# Learning What an Acyltransferase Surface Wants from a Helical Minibinder

The target is an acyltransferase from Pseudomonadota.

Target sequence: MQISRSAKLDLTNPRGIHIGDRTLVSFDAAILSHDFVGNRHLDTWIGANCFIGARVVIMPGVRVGDHSVIGAGSVVTRDIPAHSLAMGNPARVVREGIMTARWGIMDPRVLAREGLVLPGTAQPS

Starting binder: HENLVIKIFNIFRQFIAELDERSGLPDDKLDEMFARAFNISDDAFEEVRKSDDSEEILKEYVEKFIKLMKEFASDENKELLEEFIKMIEKLLQ

The predicted pose of the binder on its target:
Amino acid sequence: MQISRSAKLDLTNPRGIHIGDRTLVSFDAAILSHDFVGNRHLDTWIGANCFIGARVVIMPGVRVGDHSVIGAGSVVTRDIPAHSLAMGNPARVVREGIMTARWGIMDPRVLAREGLVLPGTAQPS
Amino acid sequence: HENLVIKIFNIFRQFIAELDERSGLPDDKLDEMFARAFNISDDAFEEVRKSDDSEEILKEYVEKFIKLMKEFASDENKELLEEFIKMIEKLLQ
């Protein structure tokens, strides 16, 4: 797990922030776990093998699924499914069925060396 | 200058992918390149935001970054290296 020192993890509820293994949180990203409007703590979950781009804001209570990439500058107000590329303010899924290795790496040679396969390329049984 | 650090790190991510595709990198080397580039960029990002005079900091960052790229590029990737160095130099204009 690689977290930029400039990343802002919500200090008002730090135990409400959950980040999965091998995820990278890039420069100046903000991960929030306190709803200031409702004055309550909401657990925020980021999965494993994700890339949280620079200056992304993750709102309180959001769940980002494993193997997802959040584009720089995005504001994530709703849950993001696993294996998704999302971007924008508010963030929307712009590509489904992605696969990532550690730190959100999408390099096909890295994926092959780890035995990672694209979701949806295997047919349902 | 913070945005320049962000953009340069993203150029490096592309460089690693291209270098691996052309020449293949053992995972240990790829991981070393990535971790060092992230740490160099993280240091630079913090330093530029603290300083009123960030141009010298950015110059040092770029020099460290180009040196890192040269360390991992082989002679057969000289043209790729020059292409990415030019991309970085254009950002600084």

All structures and effects described here come from computation on modelled interfaces; none has been measured in an experiment.

## 1. E46R with R49E

Would one anticipate the variant carrying E46R and R49E to bind the target less well than the starting design? Yes, weaker binding is predicted. Both positions sit on the binder's second helix. Glu46 rests against the target's Ser6, while Arg49 forms a salt bridge with the target's Asp28. After the swap, Arg46 sits close to the target's Arg5 and Glu49 faces Asp28, so each meets a like charge. That repulsion probably explains the loss. The starting design remains the incumbent.

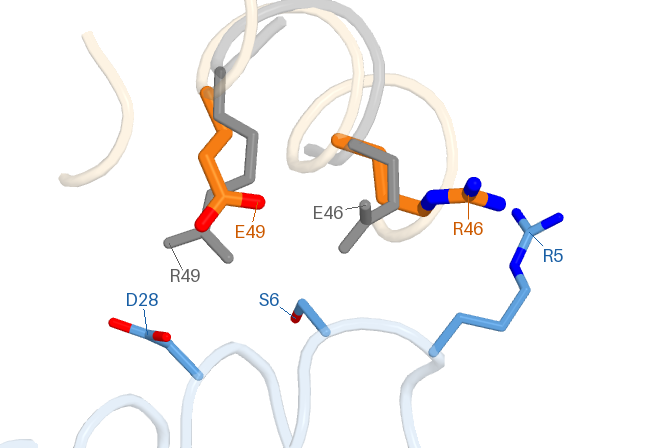
Close-up of E46R and R49E, with the old side chains in gray, the new ones in orange and the target's Arg5, Ser6 and Asp28 in blue. Each close-up shows one of several predicted models, with close polar atoms joined by dashes; the text follows the consensus of the predictions, so the two can differ.

## 2. F45Y with R49F

For the variant with F45Y and R49F, which way does binding to the target move? No directional change is predicted. On helix 2, Tyr45 keeps Phe45's packing against the target's Ser6, Phe27 and Asp28, and adds a hydrogen bond to Asp28. Phe49, however, has no steady contact where Arg49 paired with Asp28. The pose also shifts: binder Glu2 loses its salt bridge with the target's Arg55, while Ile6 gains packing on Phe27. Gains and losses may roughly cancel. Neither replacement is kept.

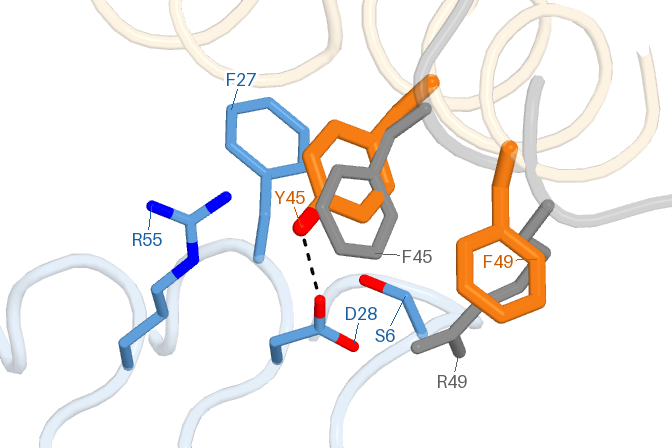
Close-up of F45Y and R49F beside the target's Ser6, Phe27, Asp28 and Arg55.

## 3. D42L with D43E

Would it be possible to say how binding shifts, if at all, with D42L and D43E together? It is predicted to shift sharply downward. In the incumbent, helix 2's Asp42 hydrogen-bonds to the target's Ser4 and to the backbone of Arg5, and forms a salt bridge with Arg5. Asp43 pairs with Arg5 too. The variant settles into no reliable modelled pose, so its new contacts can't be read. Leu42 can't replace a charge or hydrogen bonds, a likely part of the problem; D43E isn't tested separately. The incumbent stands.

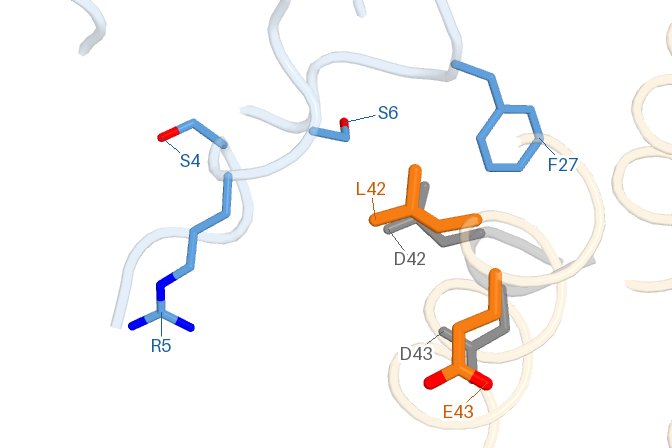
Close-up of D42L and D43E near the target's Ser4, Arg5, Ser6 and Phe27.

## 4. D20K with F38E

Would you expect D20K and F38E to help this binder engage the target? No, they should hinder engagement badly, according to the prediction. Asp20, on helix 1, forms a salt bridge with the target's Arg113. Phe38, on helix 2, packs among the target's Gln2, Ile3, Ser4, Leu24 and Phe27. Again the model finds no dependable pose. A charged Glu38 is a poor match for that largely greasy pocket, and Lys20 would bring positive charge towards Arg113. Either could contribute, and the incumbent is unchanged.

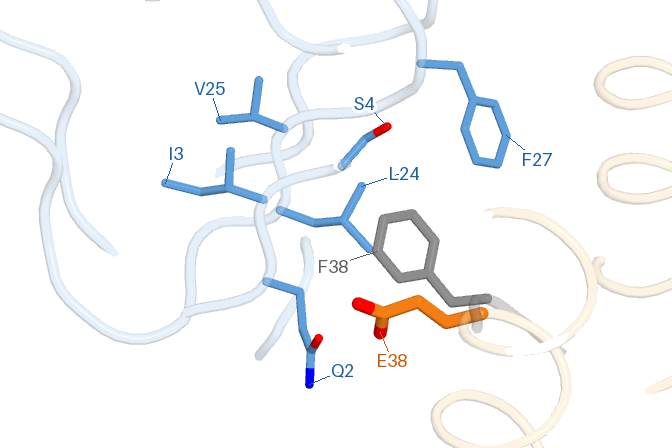
Close-up of F38E, laid onto the earlier design's pose, with the target's Gln2, Ile3, Ser4, Leu24, Val25 and Phe27.

## 5. E21Y with L30F

What would you expect E21Y and L30F to do to the strength of binding, if anything? Probably strengthen it. Glu21, on helix 1, has only marginal contact with the target's Arg109; Tyr21 packs on Arg109 and Pro108. Leu30, on helix 2, is similarly loose, whereas Phe30 packs on Arg102, Trp103 and Ile105. Binder Arg13 also gains a hydrogen bond to the backbone of the target's Gly104. Larger aromatic side chains plausibly fill space better here, though the two replacements aren't separated. Both carry forward in a new incumbent.

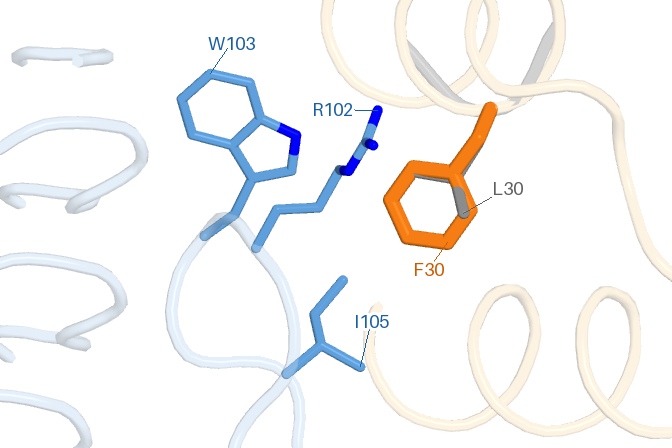
Close-up of L30F, with the old binder laid onto the new pose, beside the target's Arg102, Trp103 and Ile105.

## 6. D42E with M87Q

Would one anticipate the D42E and M87Q variant to bind less well than the incumbent? Yes, weaker binding is predicted. Glu42 keeps Asp42's hydrogen bonds to the target's Ser4 and the backbone of Arg5, but loses the salt bridge with Arg5. Position 87, on helix 4, has no steady target contact before or after. The pose shifts, and binder Arg13 loses its bond to Gly104's backbone. The longer acid may fit this spot less well, despite its identical charge. Neither replacement is adopted.

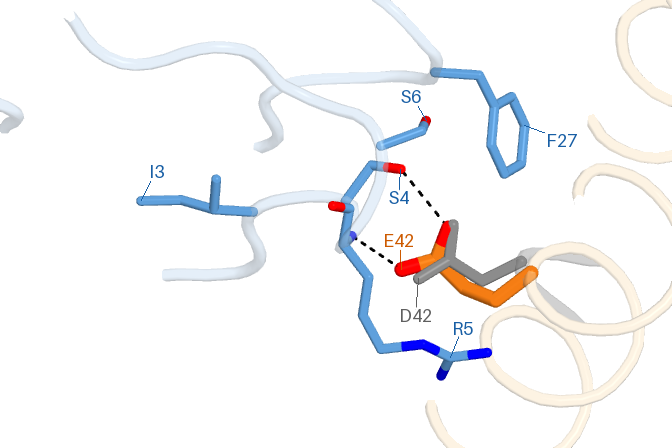
Close-up of D42E among the target's Ile3, Ser4, Arg5, Ser6 and Phe27.

## 7. F38T with K90L

For the variant with F38T and K90L, what is the direction of any change in binding? Steeply downward: binding is predicted to deteriorate. Phe38 fills a pocket lined by the target's Gln2, Ile3, Ser4, Leu24 and Phe27, but Thr38 only grazes Gln2 and Ser4. Position 90, on helix 4, makes no steady contact with either residue. New contacts from binder Arg13 and Ala17 don't rescue the design. Thr is probably too small and too polar to fill the pocket. The incumbent stays.

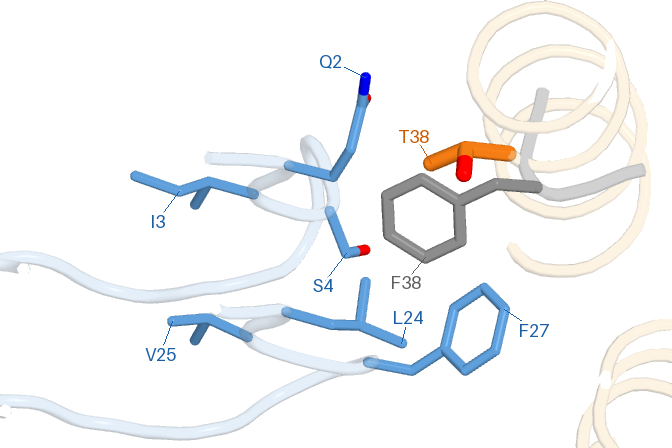
Close-up of F38T with the target's Gln2, Ile3, Ser4, Leu24, Val25 and Phe27.

## 8. N3D with Q14N

How does binding shift, if at all, when N3D and Q14N are made together? It is predicted to shift downward. On helix 1, Asn3 hydrogen-bonds to the target's Arg55, and Asp3 turns that into a salt bridge, which looks favorable by itself. Gln14 packs on the target's Thr121, but the shorter Asn14 loses steady contact. The pose shifts too, costing binder Phe9 its packing on Leu24 and Arg13 its bond to Gly104's backbone. Asn14's shorter reach may contribute, but the contacts don't settle the cause. Both replacements are dropped.

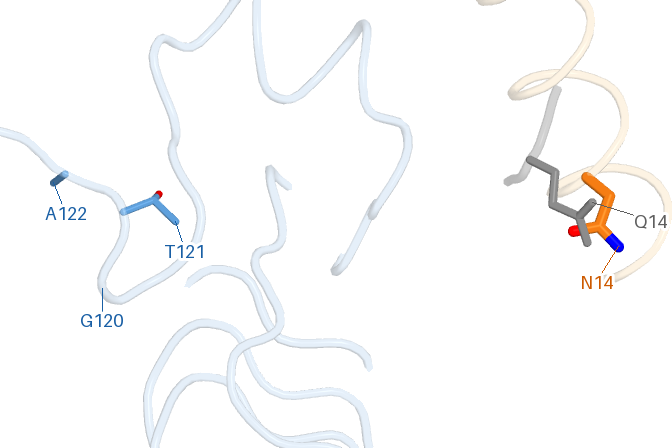
Close-up of Q14N near the target's Gly120, Thr121 and Ala122.

## 9. E2H with R13M

Would you expect E2H and R13M to help the binder engage the target? No, they should hinder it severely, by prediction. Both sit on helix 1. Glu2 has a salt bridge with the target's Arg55, which His2 merely brushes. Arg13 packs on Phe51 and hydrogen-bonds to Gly104's backbone; Met13 barely reaches Ile105. Met can't supply Arg's polar interactions, a plausible cost alongside the lost salt bridge. New contacts with the target's Arg113 don't compensate, and the incumbent holds.

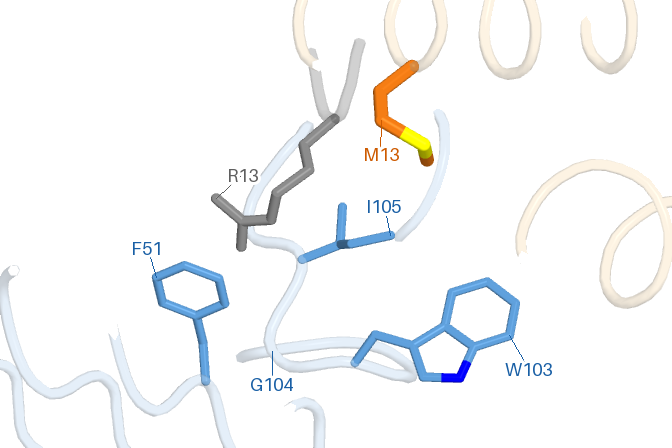
Close-up of R13M beside the target's Phe51, Trp103, Gly104 and Ile105.

## 10. F30W with R49L

What would F30W and R49L do to the strength of binding, if anything? Probably weaken it. On helix 2, Trp30 keeps Phe30's packing on the target's Arg102, Trp103 and Ile105 and extends it to Val110 and Arg113. Leu49, though, makes no steady contact, giving up Arg49's salt bridge with Asp28. Losing that charge pairing may outweigh the broader aromatic packing, but Trp30 isn't tested alone. Phe30 and Arg49 stay in the incumbent.

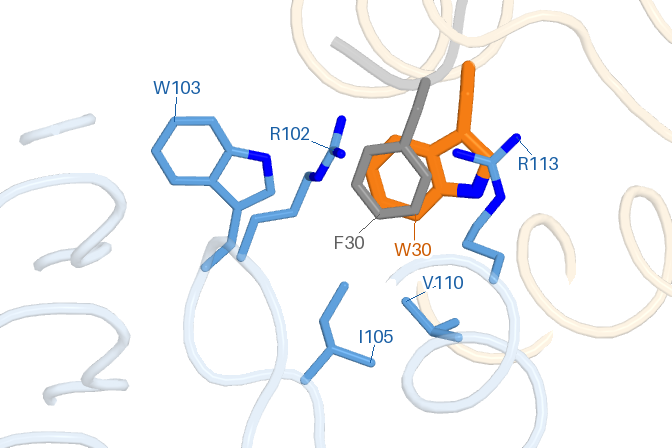
Close-up of F30W with the target's Arg102, Trp103, Ile105, Val110 and Arg113.

## 11. F45V with E46R

Would one anticipate the F45V and E46R variant to bind less well than the incumbent? Yes, much weaker binding is predicted. Phe45 packs against the target's Ser6, Phe27 and Asp28, while its helix 2 neighbor Glu46 only skims Ser6. The variant has no trustworthy modelled pose, so its contacts remain unknown. Val45 is smaller and lacks the aromatic ring, while Arg46 brings positive charge near the target's Arg5. Both are plausible liabilities that this pairing can't separate. The incumbent is retained.

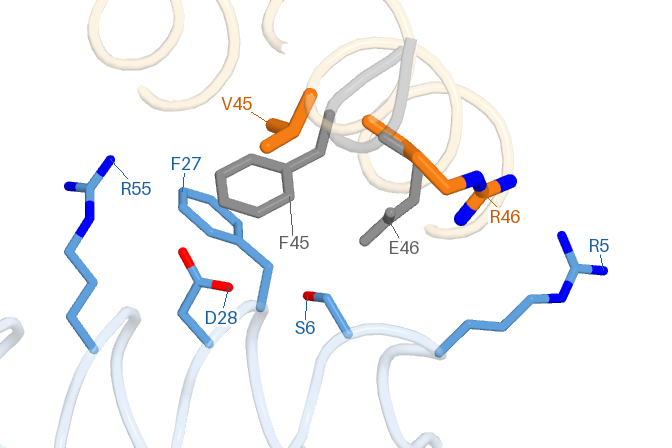
Close-up of F45V and E46R near the target's Arg5, Ser6, Phe27, Asp28 and Arg55.

## 12. I6V with D27N

For the variant with I6V and D27N, which way does binding move? Downward: binding is predicted to deteriorate. Val6, on helix 1, still packs on the target's Phe27 and Ala54, as Ile6 does. On helix 2, Asp27's salt bridge with Arg102 becomes a hydrogen bond from Asn27. Losing the negative charge opposite Arg102 is a reasonable explanation, although the slimmer Val6 could also matter. Neither replacement carries forward.

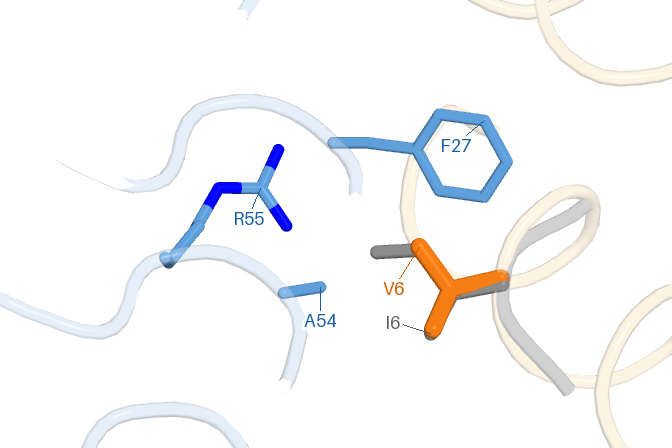
Close-up of I6V with the target's Phe27, Ala54 and Arg55.

## 13. A17L with Y21W

Can one say how binding shifts, if at all, with A17L and Y21W? It is predicted to shift downward. On helix 1, Ala17 and Tyr21 both pack on the target's Pro108, and Tyr21 also covers Arg109. Leu17 moves to Ile105 and Asp107, while Trp21 keeps only Arg109. The pose shifts, and binder Phe9 loses its packing on Leu24. The added bulk may push this helix out of its preferred seat. Ala17 and Tyr21 remain.

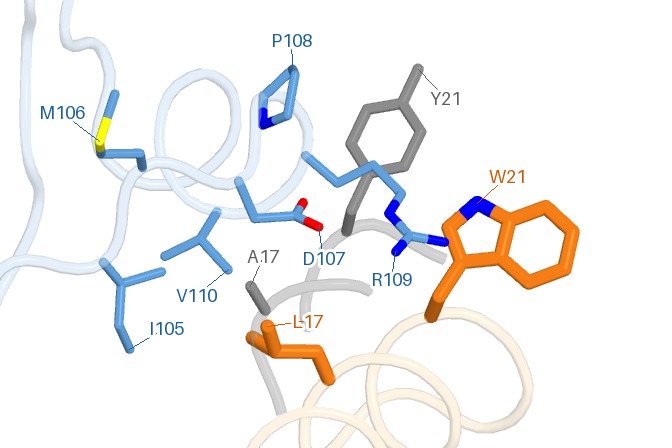
Close-up of A17L and Y21W beside the target's Ile105, Met106, Asp107, Pro108, Arg109 and Val110.

## 14. Q14L with F34M

Would you expect Q14L and F34M to help the binder engage the target? Yes, they should help, by prediction. On helix 1, Gln14 packs on the target's Thr121; Leu14 packs on Leu111 and Leu118 instead. On helix 2, Met34 keeps Phe34's contacts with Leu24, Trp103 and Ile105. Matching Leu14 to nonpolar neighbors is a plausible benefit, but the pair shares the credit. Both replacements enter the new incumbent, even though Arg13 loses its bond to Gly104's backbone.

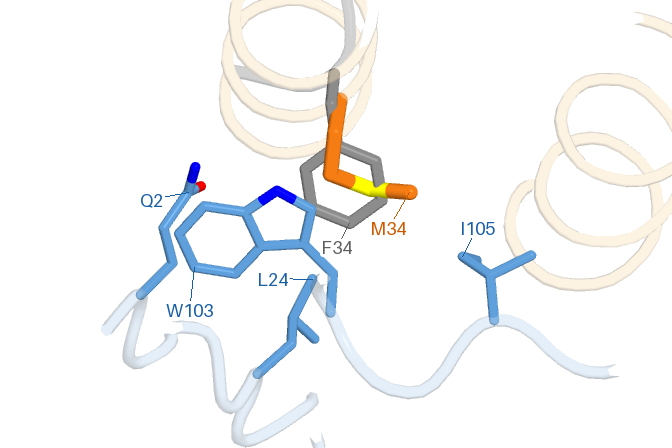
Close-up of F34M with the target's Gln2, Leu24, Trp103 and Ile105.

## 15. N10D with F38Y

What would you expect N10D and F38Y to do to the strength of binding? Probably weaken it greatly. On helix 1, residue 10 barely meets the target's Phe51 either way. On helix 2, Tyr38 retains most of Phe38's packing and gains hydrogen bonds to the backbones of the target's Ser4 and Val25. Those gains make the size of the predicted drop hard to explain from contacts. Placing a polar hydroxyl in a mostly greasy pocket may carry a cost. The incumbent keeps Asn10 and Phe38.

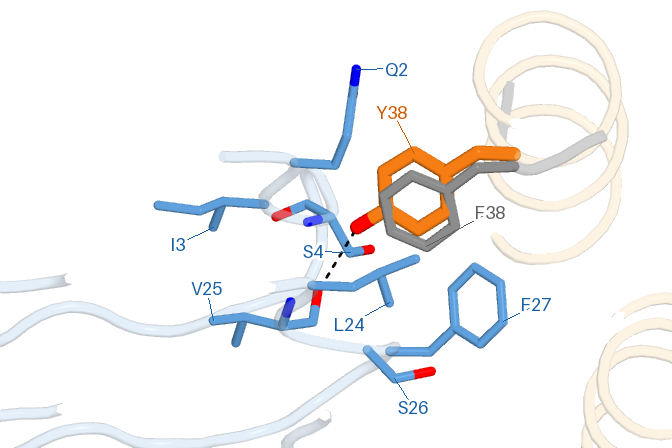
Close-up of F38Y among the target's Gln2, Ile3, Ser4, Leu24, Val25, Ser26 and Phe27.

## 16. M34H with F38L

Would one anticipate the M34H and F38L variant to bind less well than the incumbent? No, better binding is predicted. Both positions lie on helix 2. His34 gives up Met34's contact with the target's Ile105 but packs on Gln2, Leu24 and Trp103, and hydrogen-bonds to Gln2. Leu38 keeps Phe38's packing on Gln2, Ser4, Leu24 and Phe27, but loses Ile3 and Ser26. The binder's backbone at Asp31 also gains a hydrogen bond to Gln2. His34's ability to pair with polar Gln2 is a likely asset, though Leu38 may contribute. Both replacements carry forward.

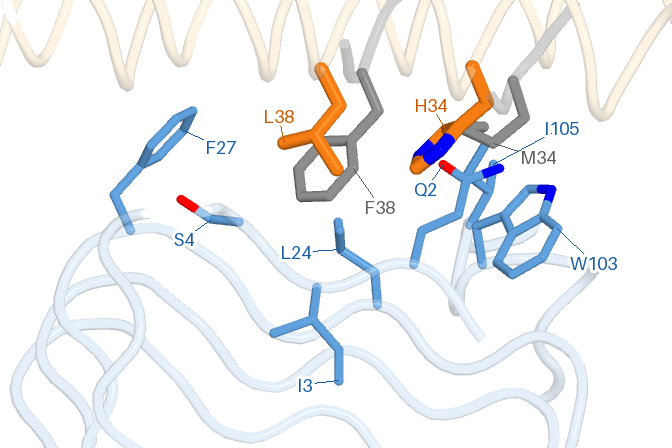
Close-up of M34H and F38L with the target's Gln2, Ile3, Ser4, Leu24, Phe27, Trp103 and Ile105.

## 17. E18K with L38F

For the variant with E18K and L38F, which direction does binding take? Downward: a deterioration is predicted. Lys18, on helix 1, gains packing on the target's Pro108, and Phe38 regains Ile3. Yet around the target's Gln2, His34 loses its packing and the binder's backbone loses its hydrogen bonds from Asp31 and Ala35. The bulkier Phe38 may disturb this arrangement, but Lys18 can't be excluded as a cause. Glu18 and Leu38 stay.

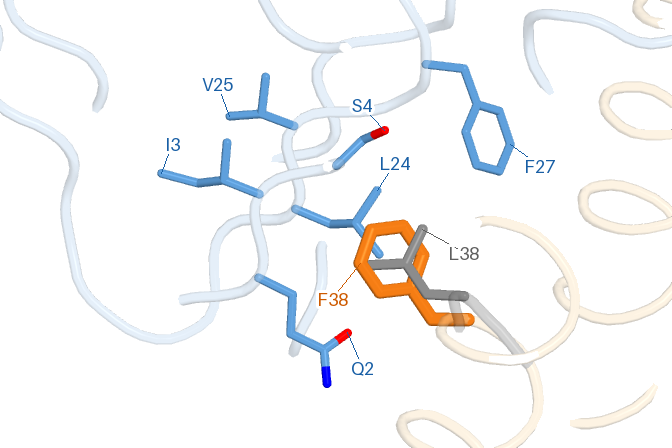
Close-up of L38F beside the target's Gln2, Ile3, Ser4, Leu24, Val25 and Phe27.

## 18. S41D with R49Q

How does binding shift, if at all, with S41D and R49Q? It is predicted to shift sharply downward. On helix 2, Ser41 packs on the target's Phe27, but Asp41 hardly touches it. Gln49 loses Arg49's salt bridge with Asp28 and only brushes Arg55. Binder Phe9 and Arg13 also lose packing on Phe27 and Leu24, respectively. A charge beside greasy Phe27 and a neutral side chain opposite Asp28 both look unfavorable. Neither replacement is accepted.

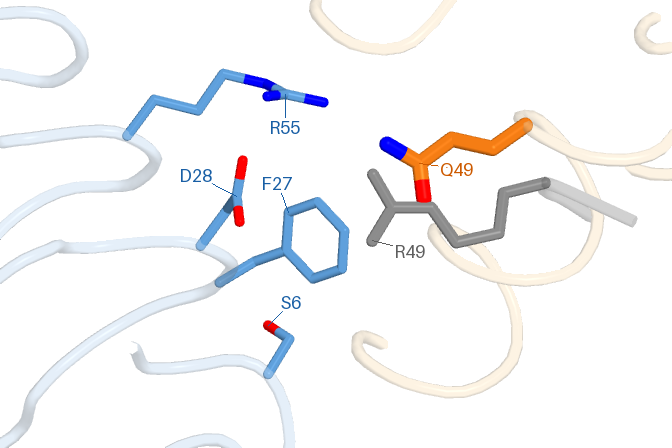
Close-up of R49Q near the target's Ser6, Phe27, Asp28 and Arg55.

## The overall best design

The best design is the incumbent from the M34H and F38L variant. Relative to the start, it carries Q14L, E21Y, L30F, F34H and F38L, and its predicted binding is far stronger.

Final binder: HENLVIKIFNIFRLFIAELDYRSGLPDDKFDEMHARALNISDDAFEEVRKSDDSEEILKEYVEKFIKLMKEFASDENKELLEEFIKMIEKLLQ

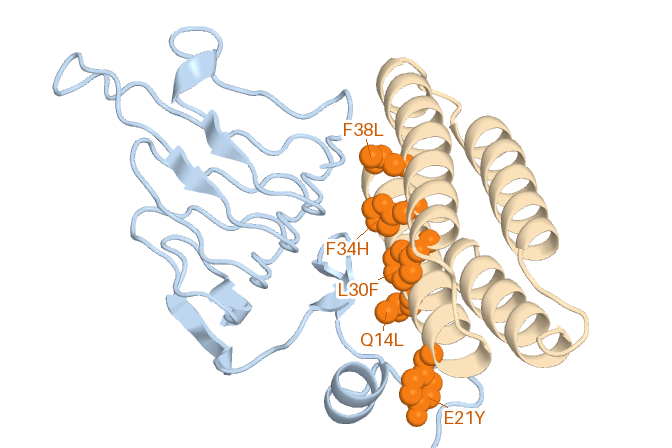
The whole final complex, with the target in pale blue, the binder in pale orange and the side chains that differ from the start shown as orange spheres.

## What this target wants from a binder

The predictions favor two binder helices that combine greasy packing with well-placed charge. At position 38, facing the target's Leu24 and Phe27, they favor a nonpolar side chain: Leu or Phe, with Leu in the best design. Glu, Thr and Tyr all appear in much weaker variants. Position 45 favors an aromatic ring against Phe27; Tyr seems tolerable, while Val is doubtful.

Position 30 suits Phe beside Trp103 and Ile105, with Trp unproven. Position 34 suits His, which can meet both Gln2 and Trp103. Tyr at position 21 covers Arg109, and enlarging it to Trp shows no benefit in the pairing tried.

Charge should complement the target's own. Asp42 is favored beside Arg5, over both Leu and the longer Glu, and Asp27 appears useful opposite Arg102. Arg49 suits Asp28: Glu, Leu and Gln accompany losses, although Phe alongside F45Y comes out level. Arg13 is worth keeping for its reach to Phe51 and the nearby backbone. Avoid positive charge at position 46, near Arg5, and be wary of acid at position 41, against Phe27. Because the replacements came in pairs, many of these preferences remain shared inferences rather than isolated effects.